# Changing a minibinder against an SbsA Ig-like domain-containing protein

Target, a bacterial SbsA Ig-like domain-containing protein: MKFLKRIQILAILPFMLFLGCSNDDEPTGGDETSPIITGTNPLDNATDVARNKSISITFNEEMSLASFTSTSFTLKQGTTPVAGSVQYADSTARFIPNNALSAGLVYTATVNTDVKDLAGNPIANNKVWTFTTGTKTGLTTVNLGSSANYVILAKTAINNSPTSAITGDMGLSPAATSFITGFGLTDATGYATTPQVTGKVYAADMVPPTNTNLTTAVENMITAYNDAAGRPTPDFLELGTGSIGGMTLDAGLYKWTNTVSMASDVTLSGSADDVWIFQIDGDMTMSSAMKITLTGGAQAKNIFWQVAGSVALGTTSHFEGVILCMTGITMQTGATINGRLLAQTAVILDSNAVTKR

Starting binder: MTEEEQRKLIIDDYYKLLENLFKFALKNPSMSDENVEKQAKKLADEMIEYGEDPKKVEKVKEKLLKKLKEKRKEQK

However plausible, all structures and binding effects here are computed, not measured.

## Variant 1: arginine in place of Tyr15, glutamate in place of Lys16, tyrosine in place of Phe24

Might this variant bind more poorly than the starting binder?

Prediction: No; it should bind far better, and becomes the current lead.

On the binder's first helix, Tyr24 keeps phenylalanine's packing against target Tyr225, Ala229, Ala308 and Met326, while its hydroxyl adds hydrogen bonds to target Asp281 and Gln306. Binder positions 15 and 16 make no lasting contact before or after, so the hydroxyl is the likeliest explanation, though it is not tested alone.

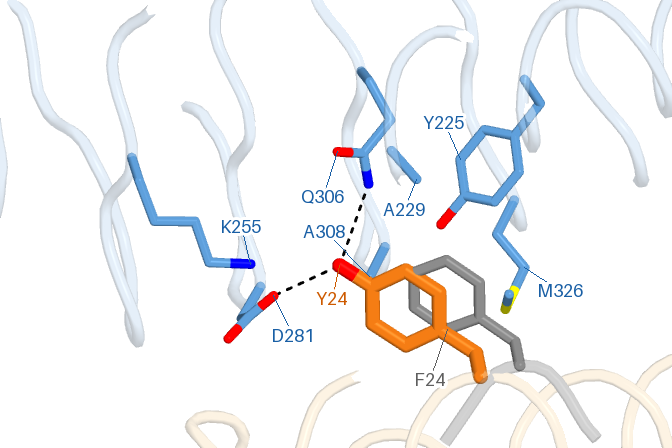
Tyrosine (orange) in place of Phe24 (gray), with target residues including Tyr225, Asp281 and Gln306 (blue). The close-ups each come from a single predicted structure, whose polar contacts are dashed; the description keeps to bonds found in a majority of the models.

## Variant 2: threonine in place of Asn28, alanine in place of Met31, serine in place of Asn35

Would this variant bind better or worse than the current lead?

Prediction: Far worse, so the lead stays.

In the lead, the loop residue Met31 and second-helix Asn35 both hydrogen-bond to target Asp281, while Asn28 only grazes the target. The variant has no reliable bound structure. Shorter side chains may undermine the grip around Asp281.

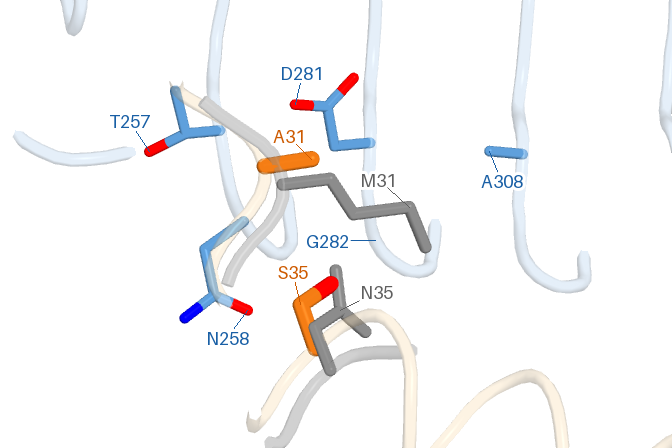
Serine in place of Asn35 and alanine in place of Met31, with target Thr257, Asp281 and Ala308.

## Variant 3: alanine in place of Ile10, aspartate in place of Tyr24, glutamate in place of Lys38

How does this variant compare with the current lead in affinity?

Prediction: It falls far short and is dropped.

No dependable placement emerges, and each change could contribute. Alanine offers less surface than Ile10 to target Thr156, Ala175 and Phe179. Aspartate removes the Tyr24 ring and may repel target Asp281, while glutamate reverses the charge that pairs Lys38 with target Asp283.

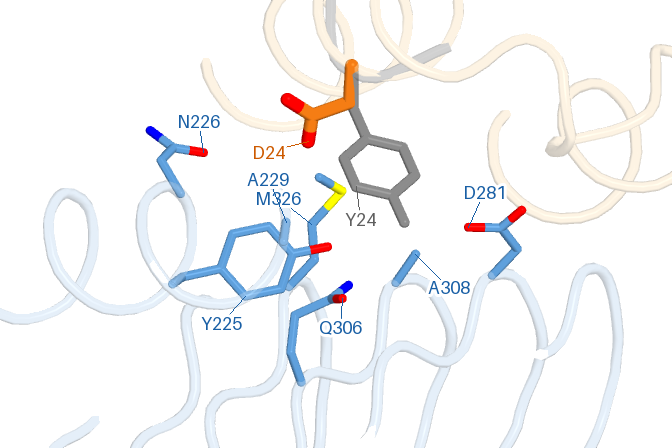
Aspartate in place of Tyr24, overlaid on the lead's pose, with target Tyr225, Asp281 and Met326.

## Variant 4: tyrosine in place of Asn35, tryptophan in place of Tyr50

Do these changes reduce affinity?

Prediction: Yes, it seems to drop sharply; neither is kept.

In the lead, Asn35 hydrogen-bonds to the backbone of target Asp281, and Tyr50 rests against target Phe179. The larger replacements may not fit, but the modelled complex is too uncertain to tell.

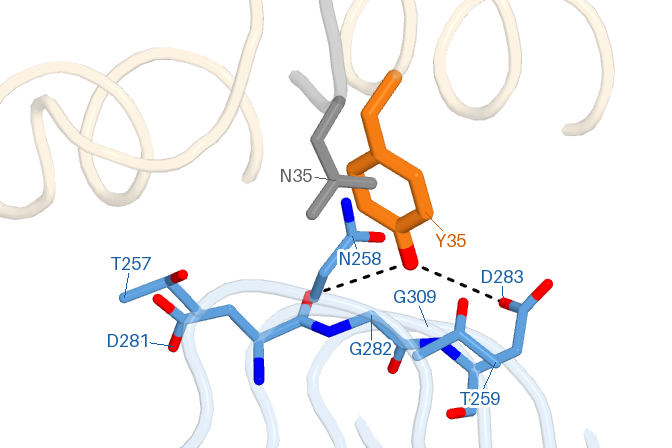
Tyrosine in place of Asn35, with target Thr257, Asp281 and Asp283.

## Variant 5: valine in place of Arg7, phenylalanine in place of Ile10

Is it true that this variant binds more poorly than the current lead?

Prediction: Yes, far more poorly, and the lead stands.

Phe10 still meets target Ala175 and Phe179 but loses isoleucine's contact with target Thr156. Val7 gives up arginine's faint touch on Phe179, and binder Gln6 leaves target Ala176. A bulky ring may sit badly in this patch, though the two effects cannot be separated.

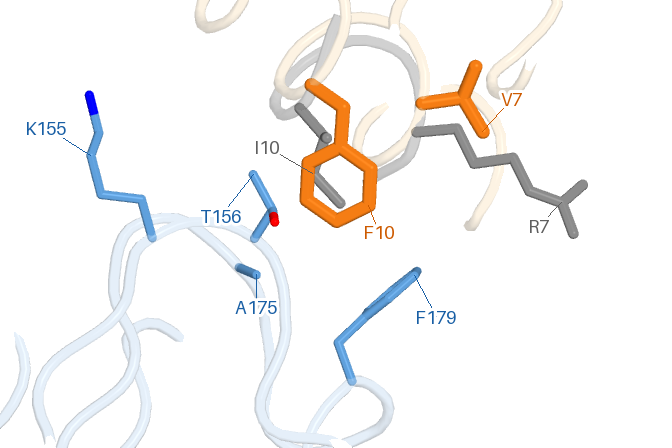
Phenylalanine in place of Ile10 and valine in place of Arg7, with target Thr156, Ala175 and Phe179.

## Variant 6: valine in place of Ile10, phenylalanine in place of Tyr24

Might this variant be expected to bind more weakly?

Prediction: Yes, much weaker binding is expected; the lead is unchanged.

The binder cannot be placed with confidence. Phenylalanine lacks the hydroxyl that bonds to target Asp281 and Gln306, and valine trims a carbon from the side chain facing target Phe179. The result fits a role for the hydroxyl without proving it.

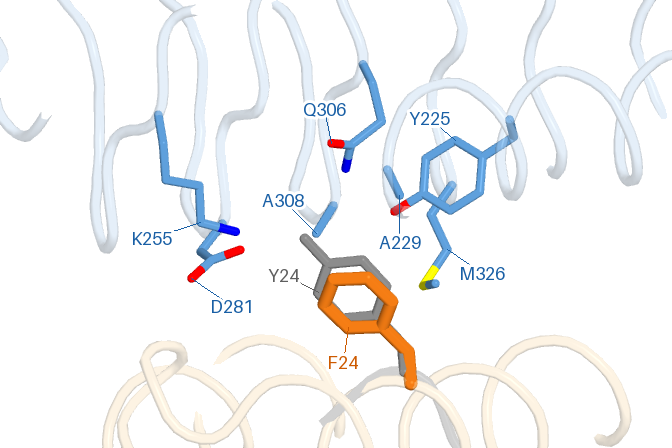
Phenylalanine in place of Tyr24, overlaid on the lead's pose, with target Asp281, Gln306 and Met326.

## Variant 7: phenylalanine in place of Ile10, methionine in place of Gln39

Would this variant bind the target more or less tightly than the current lead?

Prediction: Much less tightly, so both changes are discarded.

The lead's Gln39 hydrogen-bonds to target Asp283 and lies against target Gly309. Methionine cannot donate that bond, and Phe10 appears in a second poor variant. Without a trustworthy bound structure, both remain suspects.

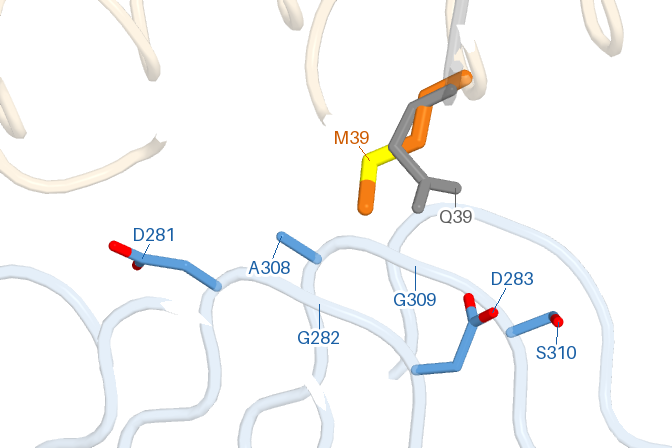
Methionine in place of Gln39, with target Asp283 and Gly309.

## Variant 8: arginine in place of Lys42, valine in place of Ile48

How does this variant's affinity compare with the current lead's?

Prediction: It outperforms the lead and replaces it.

On the second helix, Arg42 keeps lysine's salt bridge to target Asp283 and hydrogen bond to target Ser310. Binder position 48 has no persistent contact either way. Arginine's broad charged group may bridge the two partners better, but the unchanged contacts do not explain the gain.

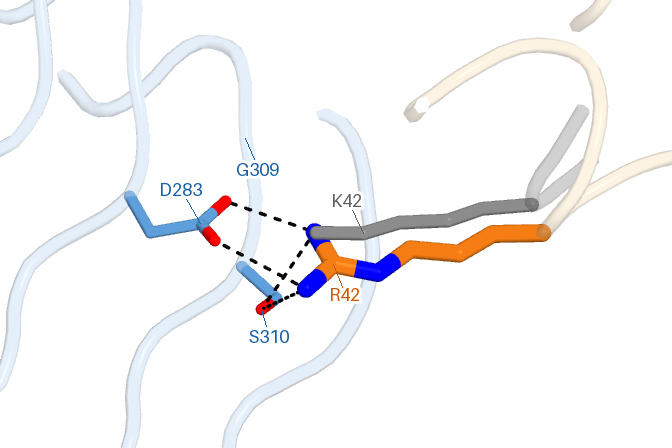
Arginine in place of Lys42, with target Asp283, Gly309 and Ser310.

## Variant 9: phenylalanine in place of Tyr14, histidine in place of Tyr50

Does this pair of changes lower affinity?

Prediction: Yes, it seems to fall steeply, and the lead stays.

Phe14 still lies against target Thr156 and Thr345 but loses the hydrogen bond to Thr156. His50 loses tyrosine's bond to that residue's backbone and only brushes target Phe179. Removing both bonds to one target loop may be the cost.

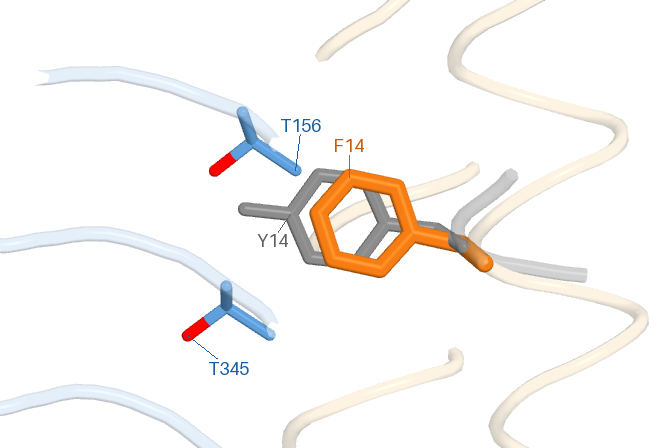
Phenylalanine in place of Tyr14, with target Thr156 and Thr345.

## Variant 10: glutamate in place of Gln6, methionine in place of Lys38, phenylalanine in place of Tyr50

Would a colleague be justified in expecting poorer binding here?

Prediction: Yes, it should bind worse, and is not kept.

Glu6 retains packing against target Ala176 and Phe179 and gains a hydrogen bond to target Ser178, but sits near the target's negative Asp205. Met38 forfeits the salt bridge to target Asp283, and Phe50 the bond to target Thr156. Repulsion and lost bonds plausibly outweigh the gain.

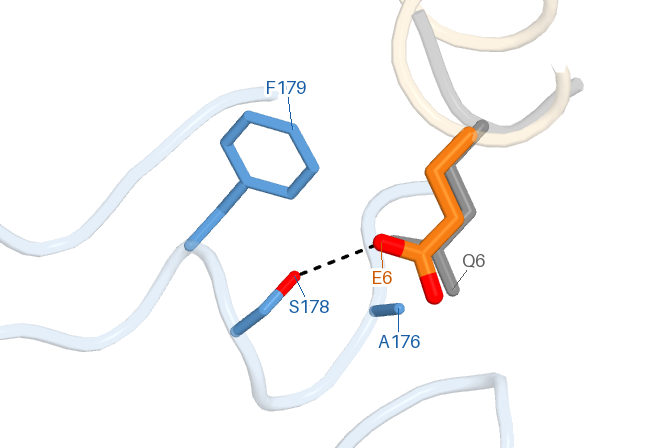
Glutamate in place of Gln6, with target Ala176, Ser178 and Phe179.

## Variant 11: valine in place of Leu17, aspartate in place of Asn20

Might this variant bind more poorly than the current lead?

Prediction: No; it should bind better, and takes over as lead.

Midway along the first helix, Leu17 contacts only target Gln344, whereas Val17 also meets target Met326 and Thr345. Asp20, like asparagine, only skims the surface. Binder Glu16 gains a salt bridge to target Lys155, and binder Met31 and Leu43 settle against target Ala308 and Thr327, respectively. The smaller valine may allow closer seating, though aspartate could contribute.

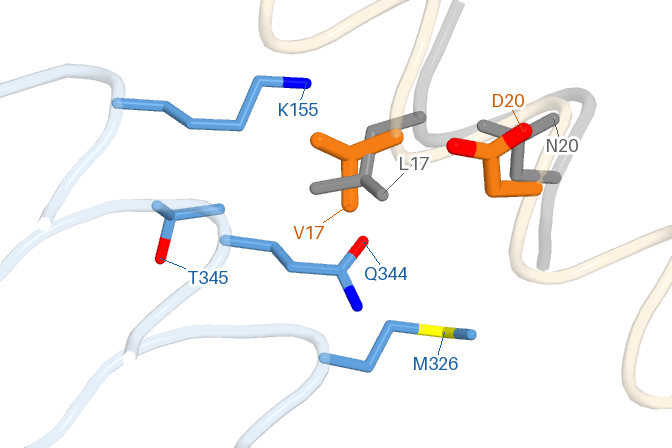
Valine in place of Leu17 and aspartate in place of Asn20, with target Lys155, Met326, Gln344 and Thr345.

## Variant 12: glutamine in place of Asn28, leucine in place of Tyr50

Would this variant bind better or worse than the current lead?

Prediction: Neither; about the same, so the lead remains.

Where Asn28 hardly reaches, the longer Gln28 hydrogen-bonds to target Lys255 and the backbone of target Ala229. Binder Ser30 also bonds to Lys255, but Leu50 loses tyrosine's contact with target Phe179. The effects may cancel, or both may be small.

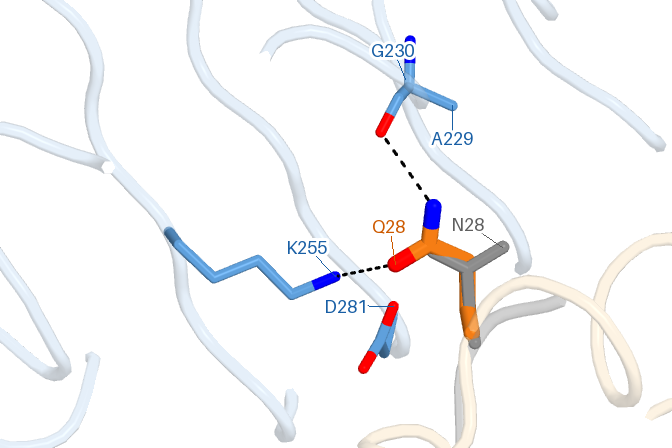
Glutamine in place of Asn28, with target Ala229 and Lys255.

## Variant 13: lysine in place of Gln6, valine in place of Ile10

Where does this variant's affinity stand against the current lead's?

Prediction: It matches the lead closely and is not adopted.

Lys6 trades a hydrogen bond to target Ser178 for packing against target Ala176. Val10 keeps target Thr156 and Phe179 but loses Ala175, and binder Leu9 leaves target Pro174. Valine seems tolerable here, which points toward the missing Tyr24 hydroxyl in variant 6.

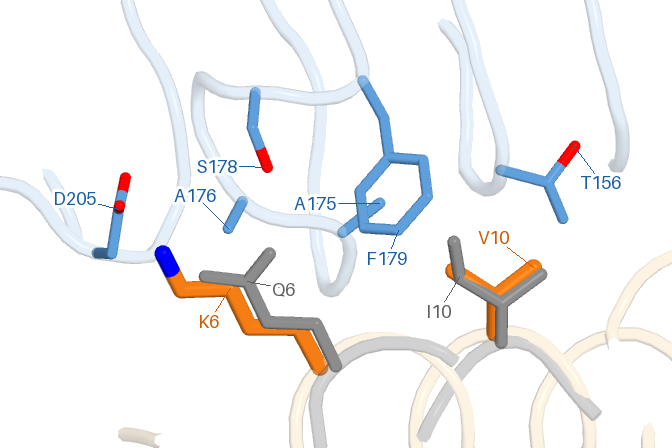
Lysine in place of Gln6 and valine in place of Ile10, with target Thr156, Ala176 and Phe179.

## Variant 14: isoleucine in place of Met31, proline in place of Arg42, leucine in place of Tyr50

Do these changes reduce affinity?

Prediction: Yes, it seems to decrease greatly; none is kept.

Pro42 loses arginine's bonds to target Asp283 and Ser310 and may distort the helix. Ile31 holds target Asp281 but loses Ala308, and Leu50 leaves target Phe179. Binder Asp13 also loses its salt bridge to target Lys155. Since variant 12 tolerates Leu50, proline is a likelier cause, though unproven.

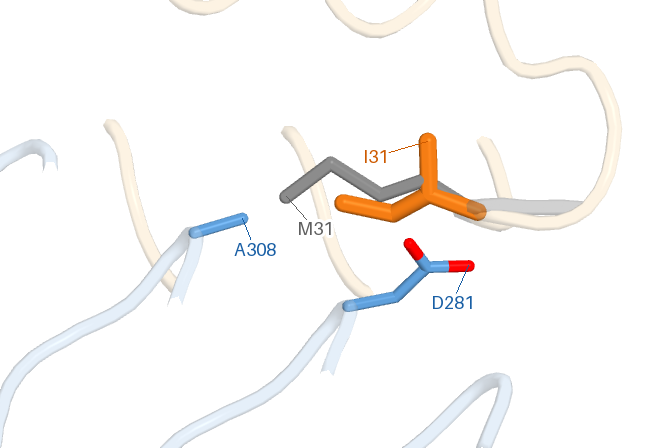
Isoleucine in place of Met31, with target Asp281 and Ala308.

## The final design and what the target wants

Variant 11 is the best overall, carrying the changes from variants 1, 8 and 11. It is predicted to bind far better than the starting binder, with a confidently modelled interface.

Final binder: MTEEEQRKLIIDDYREVLEDLFKYALKNPSMSDENVEKQAKRLADEMVEYGEDPKKVEKVKEKLLKKLKEKRKEQK

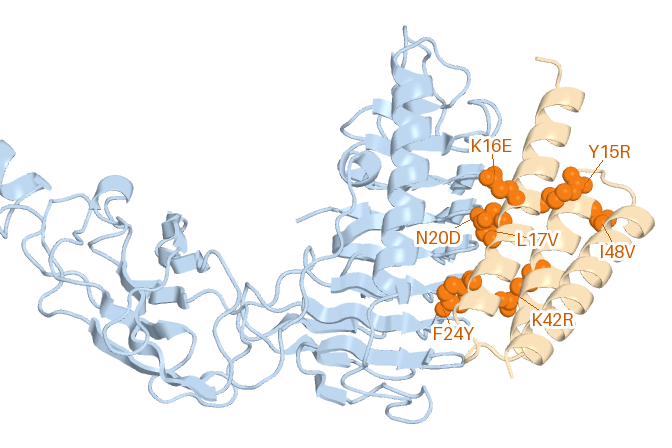
The final complex, with the target pale blue, the binder pale orange and changed side chains as orange spheres.

On the binder's first helix, the predictions favor tyrosine at 24, combining ring packing with hydrogen bonds to target Asp281 and Gln306. They also favor isoleucine or valine at 10, tyrosine at 14, compact valine at 17, and acidic residues at 13 and 16 facing target Lys155.

In the loop and second helix, they favor keeping Met31 and Asn35 against target Asp281, and surrounding target Asp283 with the positive or polar Lys38, Gln39 and Arg42. Binder positions 6, 28 and 50 appear more adaptable.

Every variant combines changes, so these preferences are inferred. The predictions argue against a ring at 10, removing the hydroxyl at 14 or 24, proline at 42, and negative charge near target Asp205, Asp281 or Asp283.